A binder for this site on a putative secreted protein from Cryobacterium had to suit several kinds of chemistry at once. The surface combined strands rich in charged side chains, loops of glycine and alanine that offered mostly backbone, and exposed hydrophobic groups. Any polar group that shed water to meet this surface needed a new partner in return.

Target sequence: MVIVTHRVLDNPISGAVVDLPVGDTLEIRLNQIGGAGYLWKVADEPVNVHLDEDRLDHVAGAMPGAAAGRILTFRAVSDGTGRLRLALVRPWEDAPIEQVEVEVNVTA

Starting nanobody: DVQLVESGGGLVQPGGSLRLSCAASGRTLGIYLSGWFRQAPGKAREFVVAIDEDGNTDDAVSLEGRFTISRDNAKNTVYLQINSLRPEDTAVYYCASIHLYDDPNINRLREYMYWGQGTLVTVSS

Backbone model:
């Protein structure tokens, strides 16, 4: 049996740094601003991680007018440093209103 | 599939009001957002107003609150109320919907965007 650890970042500030062994997972929880169609997208997924899960998080009553949150789960797949970039954007617009960059250092 | 059909466009005088309708049919579950866009001759399509699944709305600031979105869930219909019409509001008005689906086979959120064919609003000079 292989034990996989799980790390959680809750609304990380751009520039966050995470160190992960290969095989471990990183969960990123993001708040979405209600109204207007903004959704978090993975703008740049570095080669050292793989997106395993992408879903909505329906958290009732967290903030007036708030849309459901977003949960993204990445698995560390290879040794190296990568920059994971997430963007809050409308489907009909190219320019995001917010971006978060997470440096992911994966070690074998 | 979802089909969206706009209606209610026409010729109006400046200062008038108009209500556009967008009737949805087909697979209408999973609507995350409904909205209105417009395209004036020779210009890019621009955002007008949207309403999310909880009823929260957002409108383009440049339109000064003259455009109001509402929804009738029993009729699967979204409305655009346009007040104090001006000649620069002349455009084809499109409704759109964004649907989200948590796809259990691939553990991914899927996003689908659907557009109507548009309804023309002409404001006489």

Residues are numbered sequentially along each chain, without an antibody numbering scheme. All structures and effects of substitutions were computed, and none was measured.

In the starting model, the binder's CDR1 lay against target Ala36 to Leu39, and CDR2 met target Gly35 and Gly65, with binder Asp58 forming a salt bridge to target Arg90. Framework Phe37 and Phe47 rested on target Trp92, while CDR3 reached from target Pro91 to the strand spanning Leu51 to Leu56. Each mutant was compared with the parent sequence, meaning the best design up to that point. Substitutions always refer to the binder.

Ile98Leu changed a CDR3 residue that sat against target Pro91 and Trp92. Carrying it, the nanobody was predicted to bind more strongly than the parent sequence, and the substitution was retained. Leu98 touched only Pro91, so added contact did not explain the gain. Moving the branch away from the backbone may have eased the fit.

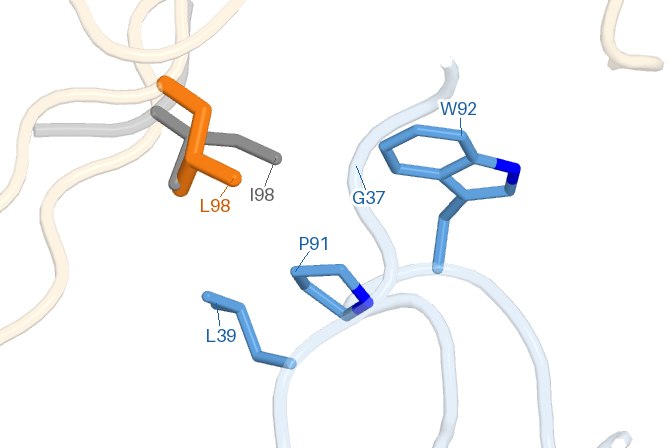
Ile98Leu near target Pro91 and Trp92, with the old side chain gray, the new one orange and target residues blue. The close-ups each come from a single predicted structure, whose polar contacts are dashed; the text goes by what most predictions agree on, which may be fewer bonds.

Leu33Gly + Asp54Ser + Leu98Phe altered all three CDRs. Leu33 had covered target Ala36, Gly37 and Trp92, binder Asp54 had grazed target Ala66 and Ala67, and Leu98 had met Pro91. The mutant lost a great deal of predicted affinity and was dropped. It had no reliable pose. Added flexibility at 33 or crowding at 98 could have contributed, but the effects were inseparable.

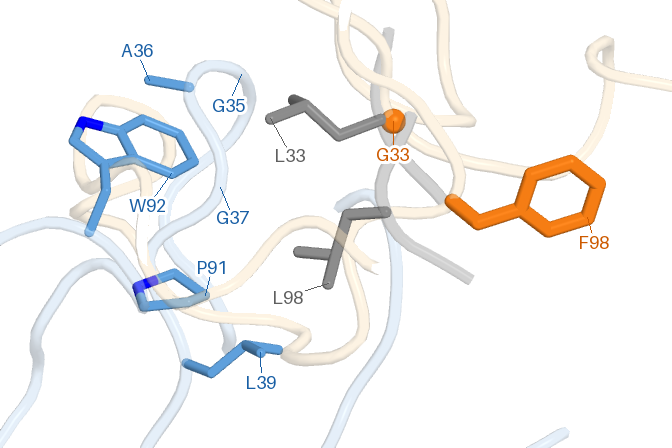
Leu33Gly and Leu98Phe laid onto the parent's pose, near target Gly37, Pro91 and Trp92.

Glu53Val replaced a CDR2 acid that only brushed target Ala67. Its modelled binding was judged equivalent, so the parent sequence stayed. Valine settled against target Gly65, a reasonable partner for a small nonpolar group, without evident benefit.

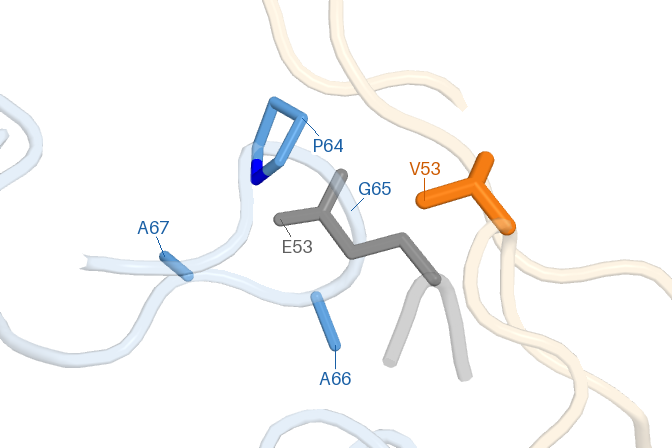
Glu53Val beside target Pro64 to Ala67.

Asn107His changed a CDR3 residue that leaned on target Glu53 and hydrogen bonded, backbone to backbone, with target Asp54. The predicted interface was far less stable, and the mutant was set aside. No dependable pose emerged. Histidine has the same backbone groups, so the ring may have been hard to accommodate in this particular version of the loop.

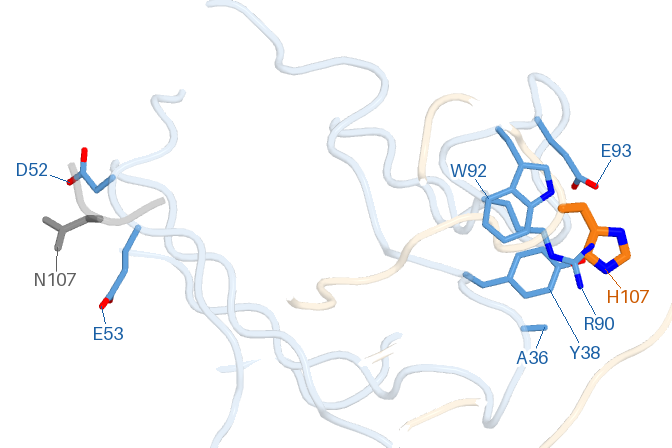
Asn107His laid onto the parent's pose, with target Tyr38, Asp52, Glu53 and Trp92.

Asp102Tyr removed a CDR3 carboxylate that lay against target Arg55 and hydrogen bonded to target His58 and the Leu56 backbone. This mutant was expected to bind about as well as the parent sequence and was not adopted. Tyrosine stayed on Arg55 and bonded to target Glu53 instead, apparently an even trade.

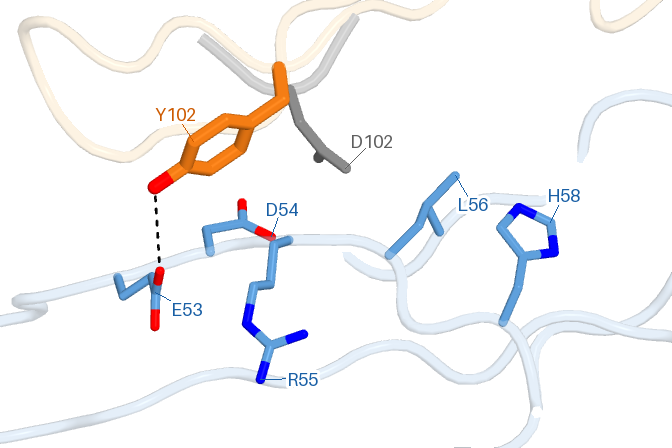
Asp102Tyr beside target Glu53, Arg55, Leu56 and His58.

Asn56Leu changed a CDR2 residue that, in the parent sequence, only skimmed target Gly35. The mutant kept its predicted affinity, and the parent stood. Leucine made fuller contact with Gly35, but a glycine probably offered too little surface to reward it.

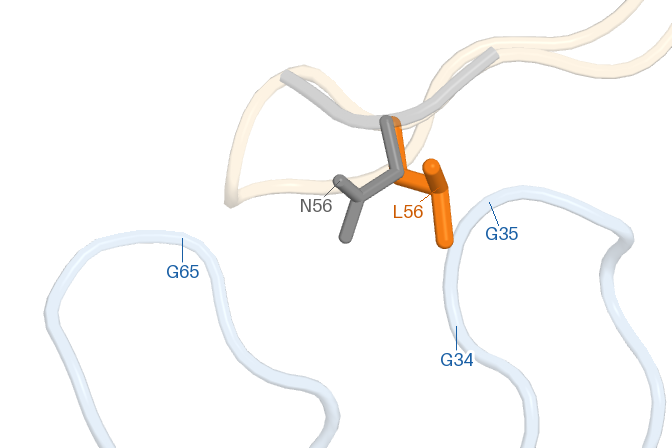
Asn56Leu near target Gly34, Gly35 and Gly65.

Arg108Asn shortened a CDR3 residue that rested on target Leu51 and hydrogen bonded to the backbone of target Leu51 and Asp52. Its computed binding was judged far worse, and it was discarded. The model could not place it with confidence. Arginine's long reach and hydrogen bond donors suit exposed backbone carbonyls, and asparagine was probably too short to substitute.

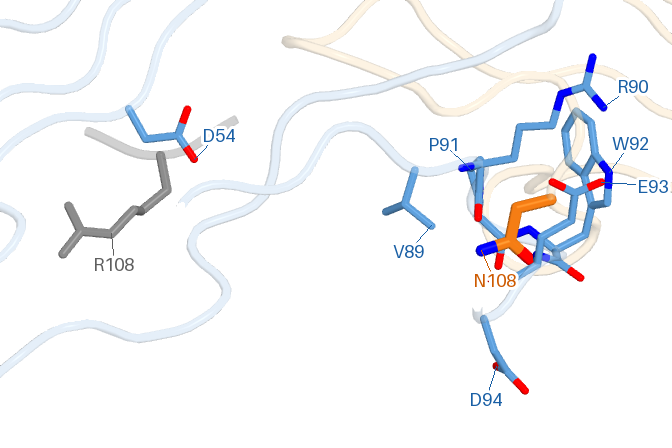
Arg108Asn laid onto the parent's pose, with target Asp54 and Val89 to Asp94.

Asn107Arg returned to the residue beside target Glu53 and Asp54. The modelled interface was much less stable, so asparagine remained. Again there was no trustworthy pose. A positive charge near acids was evidently insufficient, perhaps because this loop accommodated a larger side chain poorly.

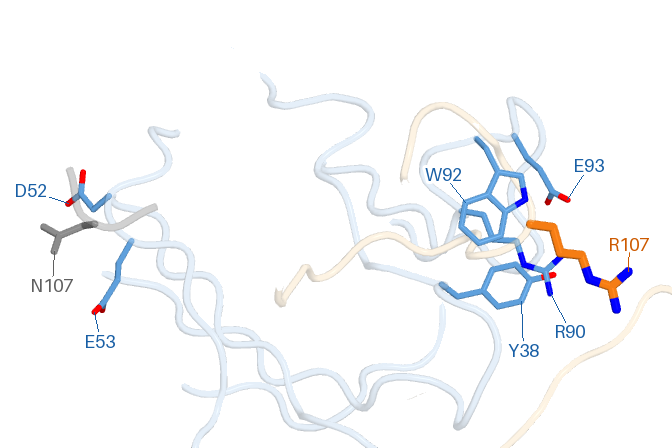
Asn107Arg laid onto the parent's pose, with target Tyr38, Asp52, Glu53 and Trp92.

Leu98Ile + Leu100Ile + Glu111Pro changed CDR3 residues that touched target Pro91, Leu39 with Leu56, and Leu39 with Lys41, respectively. The nanobody was predicted to be a weaker binder and was not kept. Ile98 regained Trp92, Ile100 lost Leu56, and Pro111 met Leu39 and Pro91 but gave up the Lys41 salt bridge. Binder Asp102 also slipped from target Arg55 and Leu56. Undoing the earlier gain at 98 plausibly contributed, as might proline's rigidity.

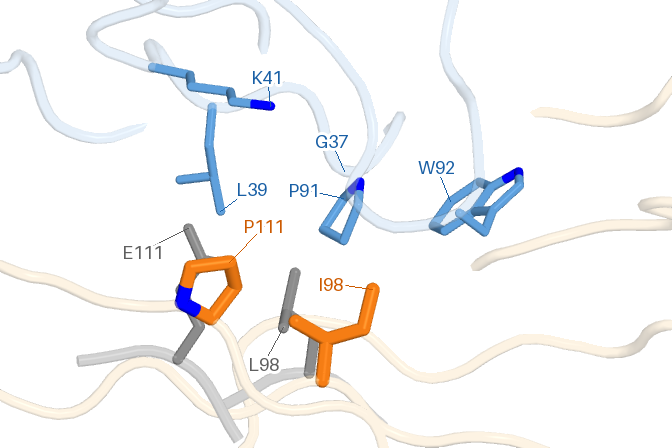
Glu111Pro and Leu98Ile near target Leu39, Lys41, Pro91 and Trp92.

Asp102Tyr + Pro104Ser + Arg110Ile replaced the aspartate at target Arg55, Leu56 and His58, along with two CDR3 residues lacking steady target contact. The mutant gained predicted affinity and became the parent sequence. Tyr102 again met target Glu53 and Arg55, while Ser104 and Ile110 made no lasting contact. Since tyrosine alone had been neutral, the other substitutions probably mattered, perhaps through loop shape.

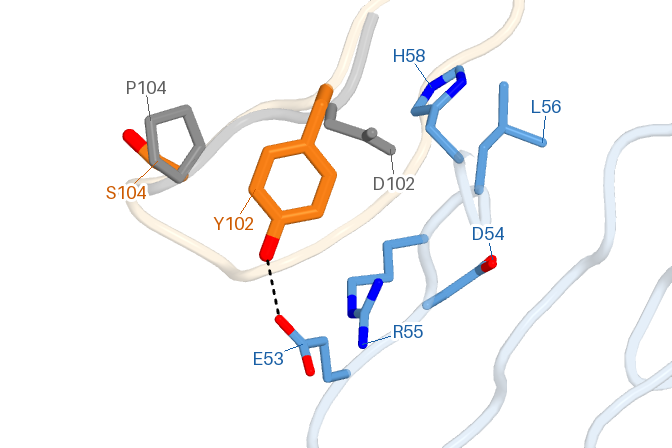
Asp102Tyr and Pro104Ser with target Glu53 to Leu56 and His58.

Glu53Val + Asn107His + Tyr112Thr changed the asparagine at target Glu53 and Asp54, plus binder residues in CDR2 and CDR3 that then had no steady contact. Its modelled binding was judged better, and all three were carried forward. His107 preserved asparagine's contacts, Val53 lay on target Gly65 and Ala66, and Thr112 stayed clear. Binder Tyr32 and Asp52 also reached Ala66, although Leu100 left target Leu39. Closer engagement of the Ala66 loop may have helped, but no substitution could be credited alone. Histidine, so damaging earlier, was accommodated in this altered background.

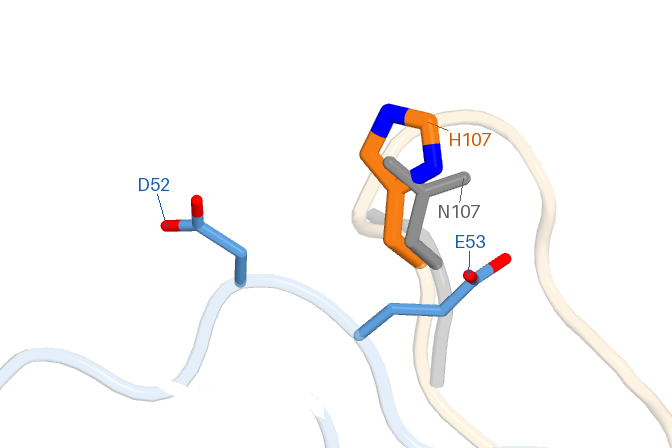
Asn107His beside target Asp52 and Glu53.

Leu29Ser + His99Asn + Glu111Thr replaced a CDR1 leucine that grazed target Met63, a CDR3 histidine without steady contact, and the glutamate that lay on target Leu39 and now paired with target Arg70. The predicted interface was about as stable as before, and the parent sequence stayed. Ser29 and Asn99 held no lasting contact, and Thr111 only brushed Leu39. The salt bridge seemed dispensable, though new contacts, including binder Leu100 on target Leu56, may have compensated.

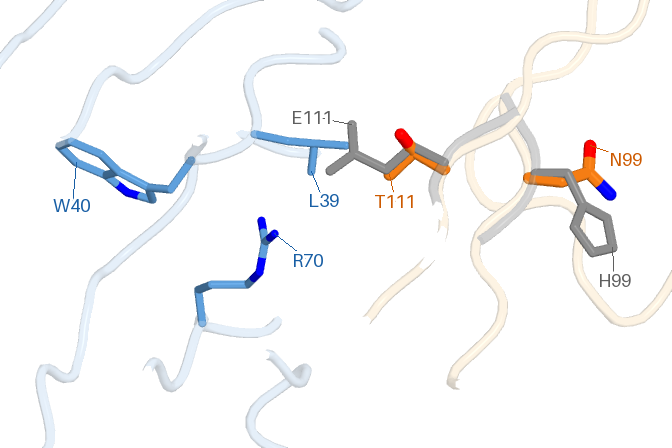
Glu111Thr and His99Asn with target Leu39, Trp40 and Arg70.

Gly30Asp + Asn105Ser + Glu111Thr combined the same change at target Leu39 and Arg70 with substitutions at CDR1 and CDR3 positions lacking steady contact. This nanobody was expected to bind much like the parent sequence and was not adopted. Asp30 and Ser105 remained unengaged, Thr111 again skimmed Leu39, and binder Leu100 returned to Leu39. Exposed salt bridges often add little because water competes for both charges, which may have applied here.

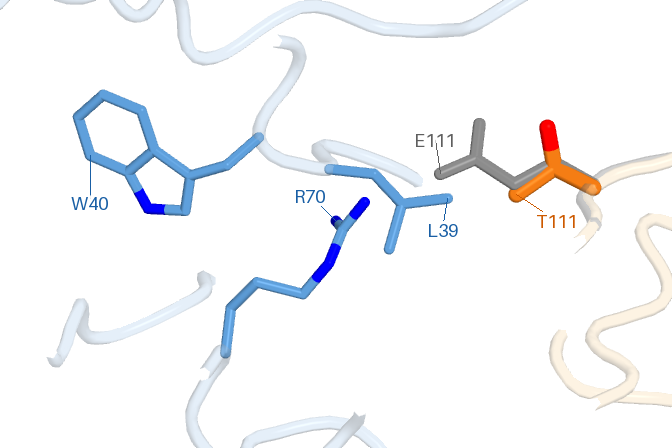
Glu111Thr near target Leu39, Trp40 and Arg70.

Asn105Ser alone changed a CDR3 residue with no persistent target partner. The mutant kept its computed affinity, leaving the parent sequence in place. Serine found no partner either, as might be expected of a small polar exchange away from the interface.

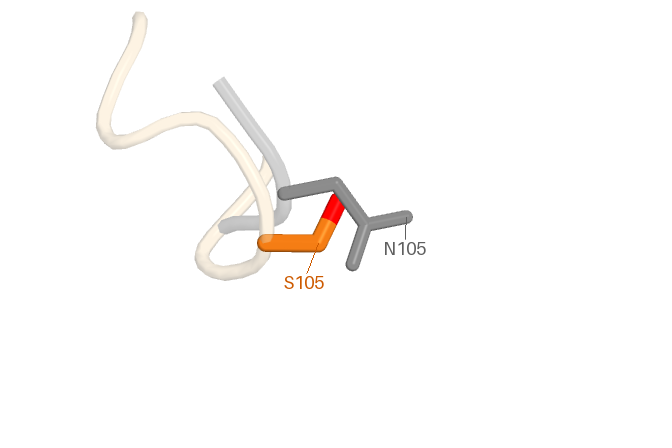
Asn105Ser, with no target residue close enough to be drawn.

Leu33Ser removed the CDR1 side chain covering target Ala36, Gly37 and Trp92. Its predicted binding was judged equivalent, and leucine stayed. Serine hydrogen bonded to the Gly37 backbone, while binder Tyr32 shifted from target Ala66 to Gly37 and the Tyr38 backbone. Polar contacts apparently replaced the hydrophobic ones, so lost bulk at 33 was unlikely to explain the earlier glycine-containing mutant by itself.

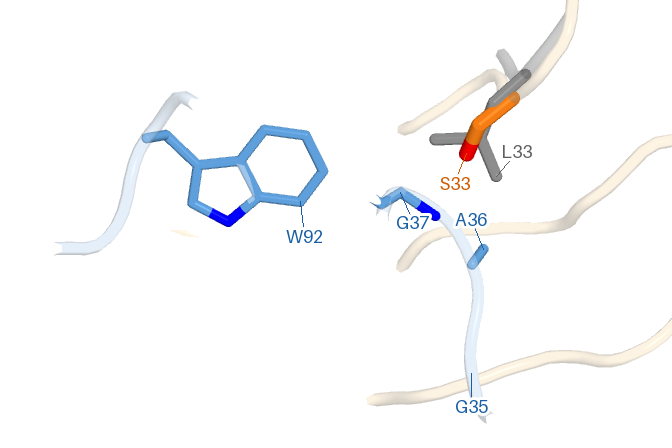
Leu33Ser near target Gly35, Ala36, Gly37 and Trp92.

Tyr32Ile + Leu98Met + Leu109Asp changed the CDR1 tyrosine on target Leu39 and Ala66, the leucine on Pro91, and a CDR3 leucine lying across target Asp54, Leu56 and Arg70. The modelled interface was far less stable, and the mutant was rejected. Ile32 only grazed Leu39 and Leu56, while Met98 touched Leu39 and Pro91. Asp109 kept the backbone pairing with Asp54, bonded to the Leu56 backbone and formed a salt bridge with target Arg55. Binder Asp52 and Val53 withdrew from the Ala66 loop. The new polar contacts probably failed to repay lost packing, though the blame could not be divided.

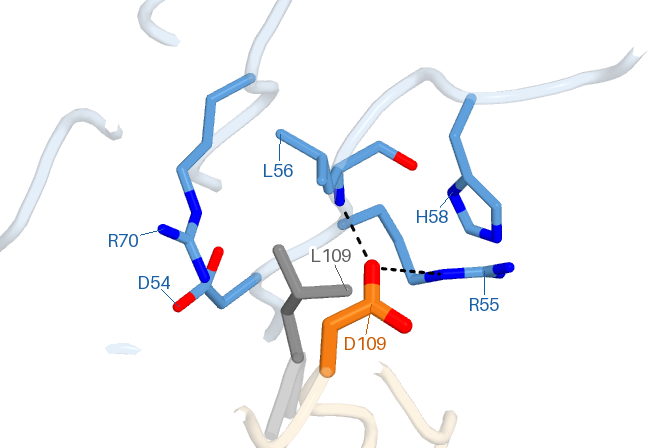
Leu109Asp beside target Asp54, Arg55, Leu56 and Arg70.

The best design overall therefore carried Glu53Val + Ile98Leu + Asp102Tyr + Pro104Ser + Asn107His + Arg110Ile + Tyr112Thr. It had a confidently modelled interface and far better predicted binding than the starting nanobody.

Final sequence: DVQLVESGGGLVQPGGSLRLSCAASGRTLGIYLSGWFRQAPGKAREFVVAIDVDGNTDDAVSLEGRFTISRDNAKNTVYLQINSLRPEDTAVYYCASLHLYYDSNIHRLIETMYWGQGTLVTVSS

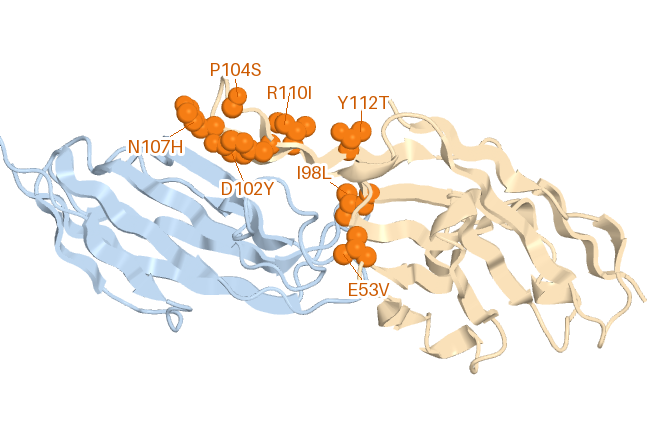
The final complex, with the target pale blue, the binder pale orange and side chains that differ from the start as orange spheres.

The predictions favored a binder that followed the target's Leu51 to Leu56 strand, with backbone pairing from positions 107 and 109 and the long reach of Arg108. At target Pro91 they preferred leucine to isoleucine at 98. The best model also kept binder Phe37, Phe47 and Met113 on target Trp92 and binder Asp58 at target Arg90, though these were never varied. Binder Tyr32 and residues 52 to 54 held the target's Ala66 loop through packing and hydrogen bonds to its backbone.

Binder positions 33, 56, 102 and 105 tolerated alternatives, as did 111 in combinations containing threonine. The predictions argued against shortening Arg108 and against enlarging 107 on its own, since histidine was favored there only alongside other changes. Less certainly, they argued against giving up the aromatic ring at 32 together with the hydrophobic side chain at 109, even in exchange for a new salt bridge.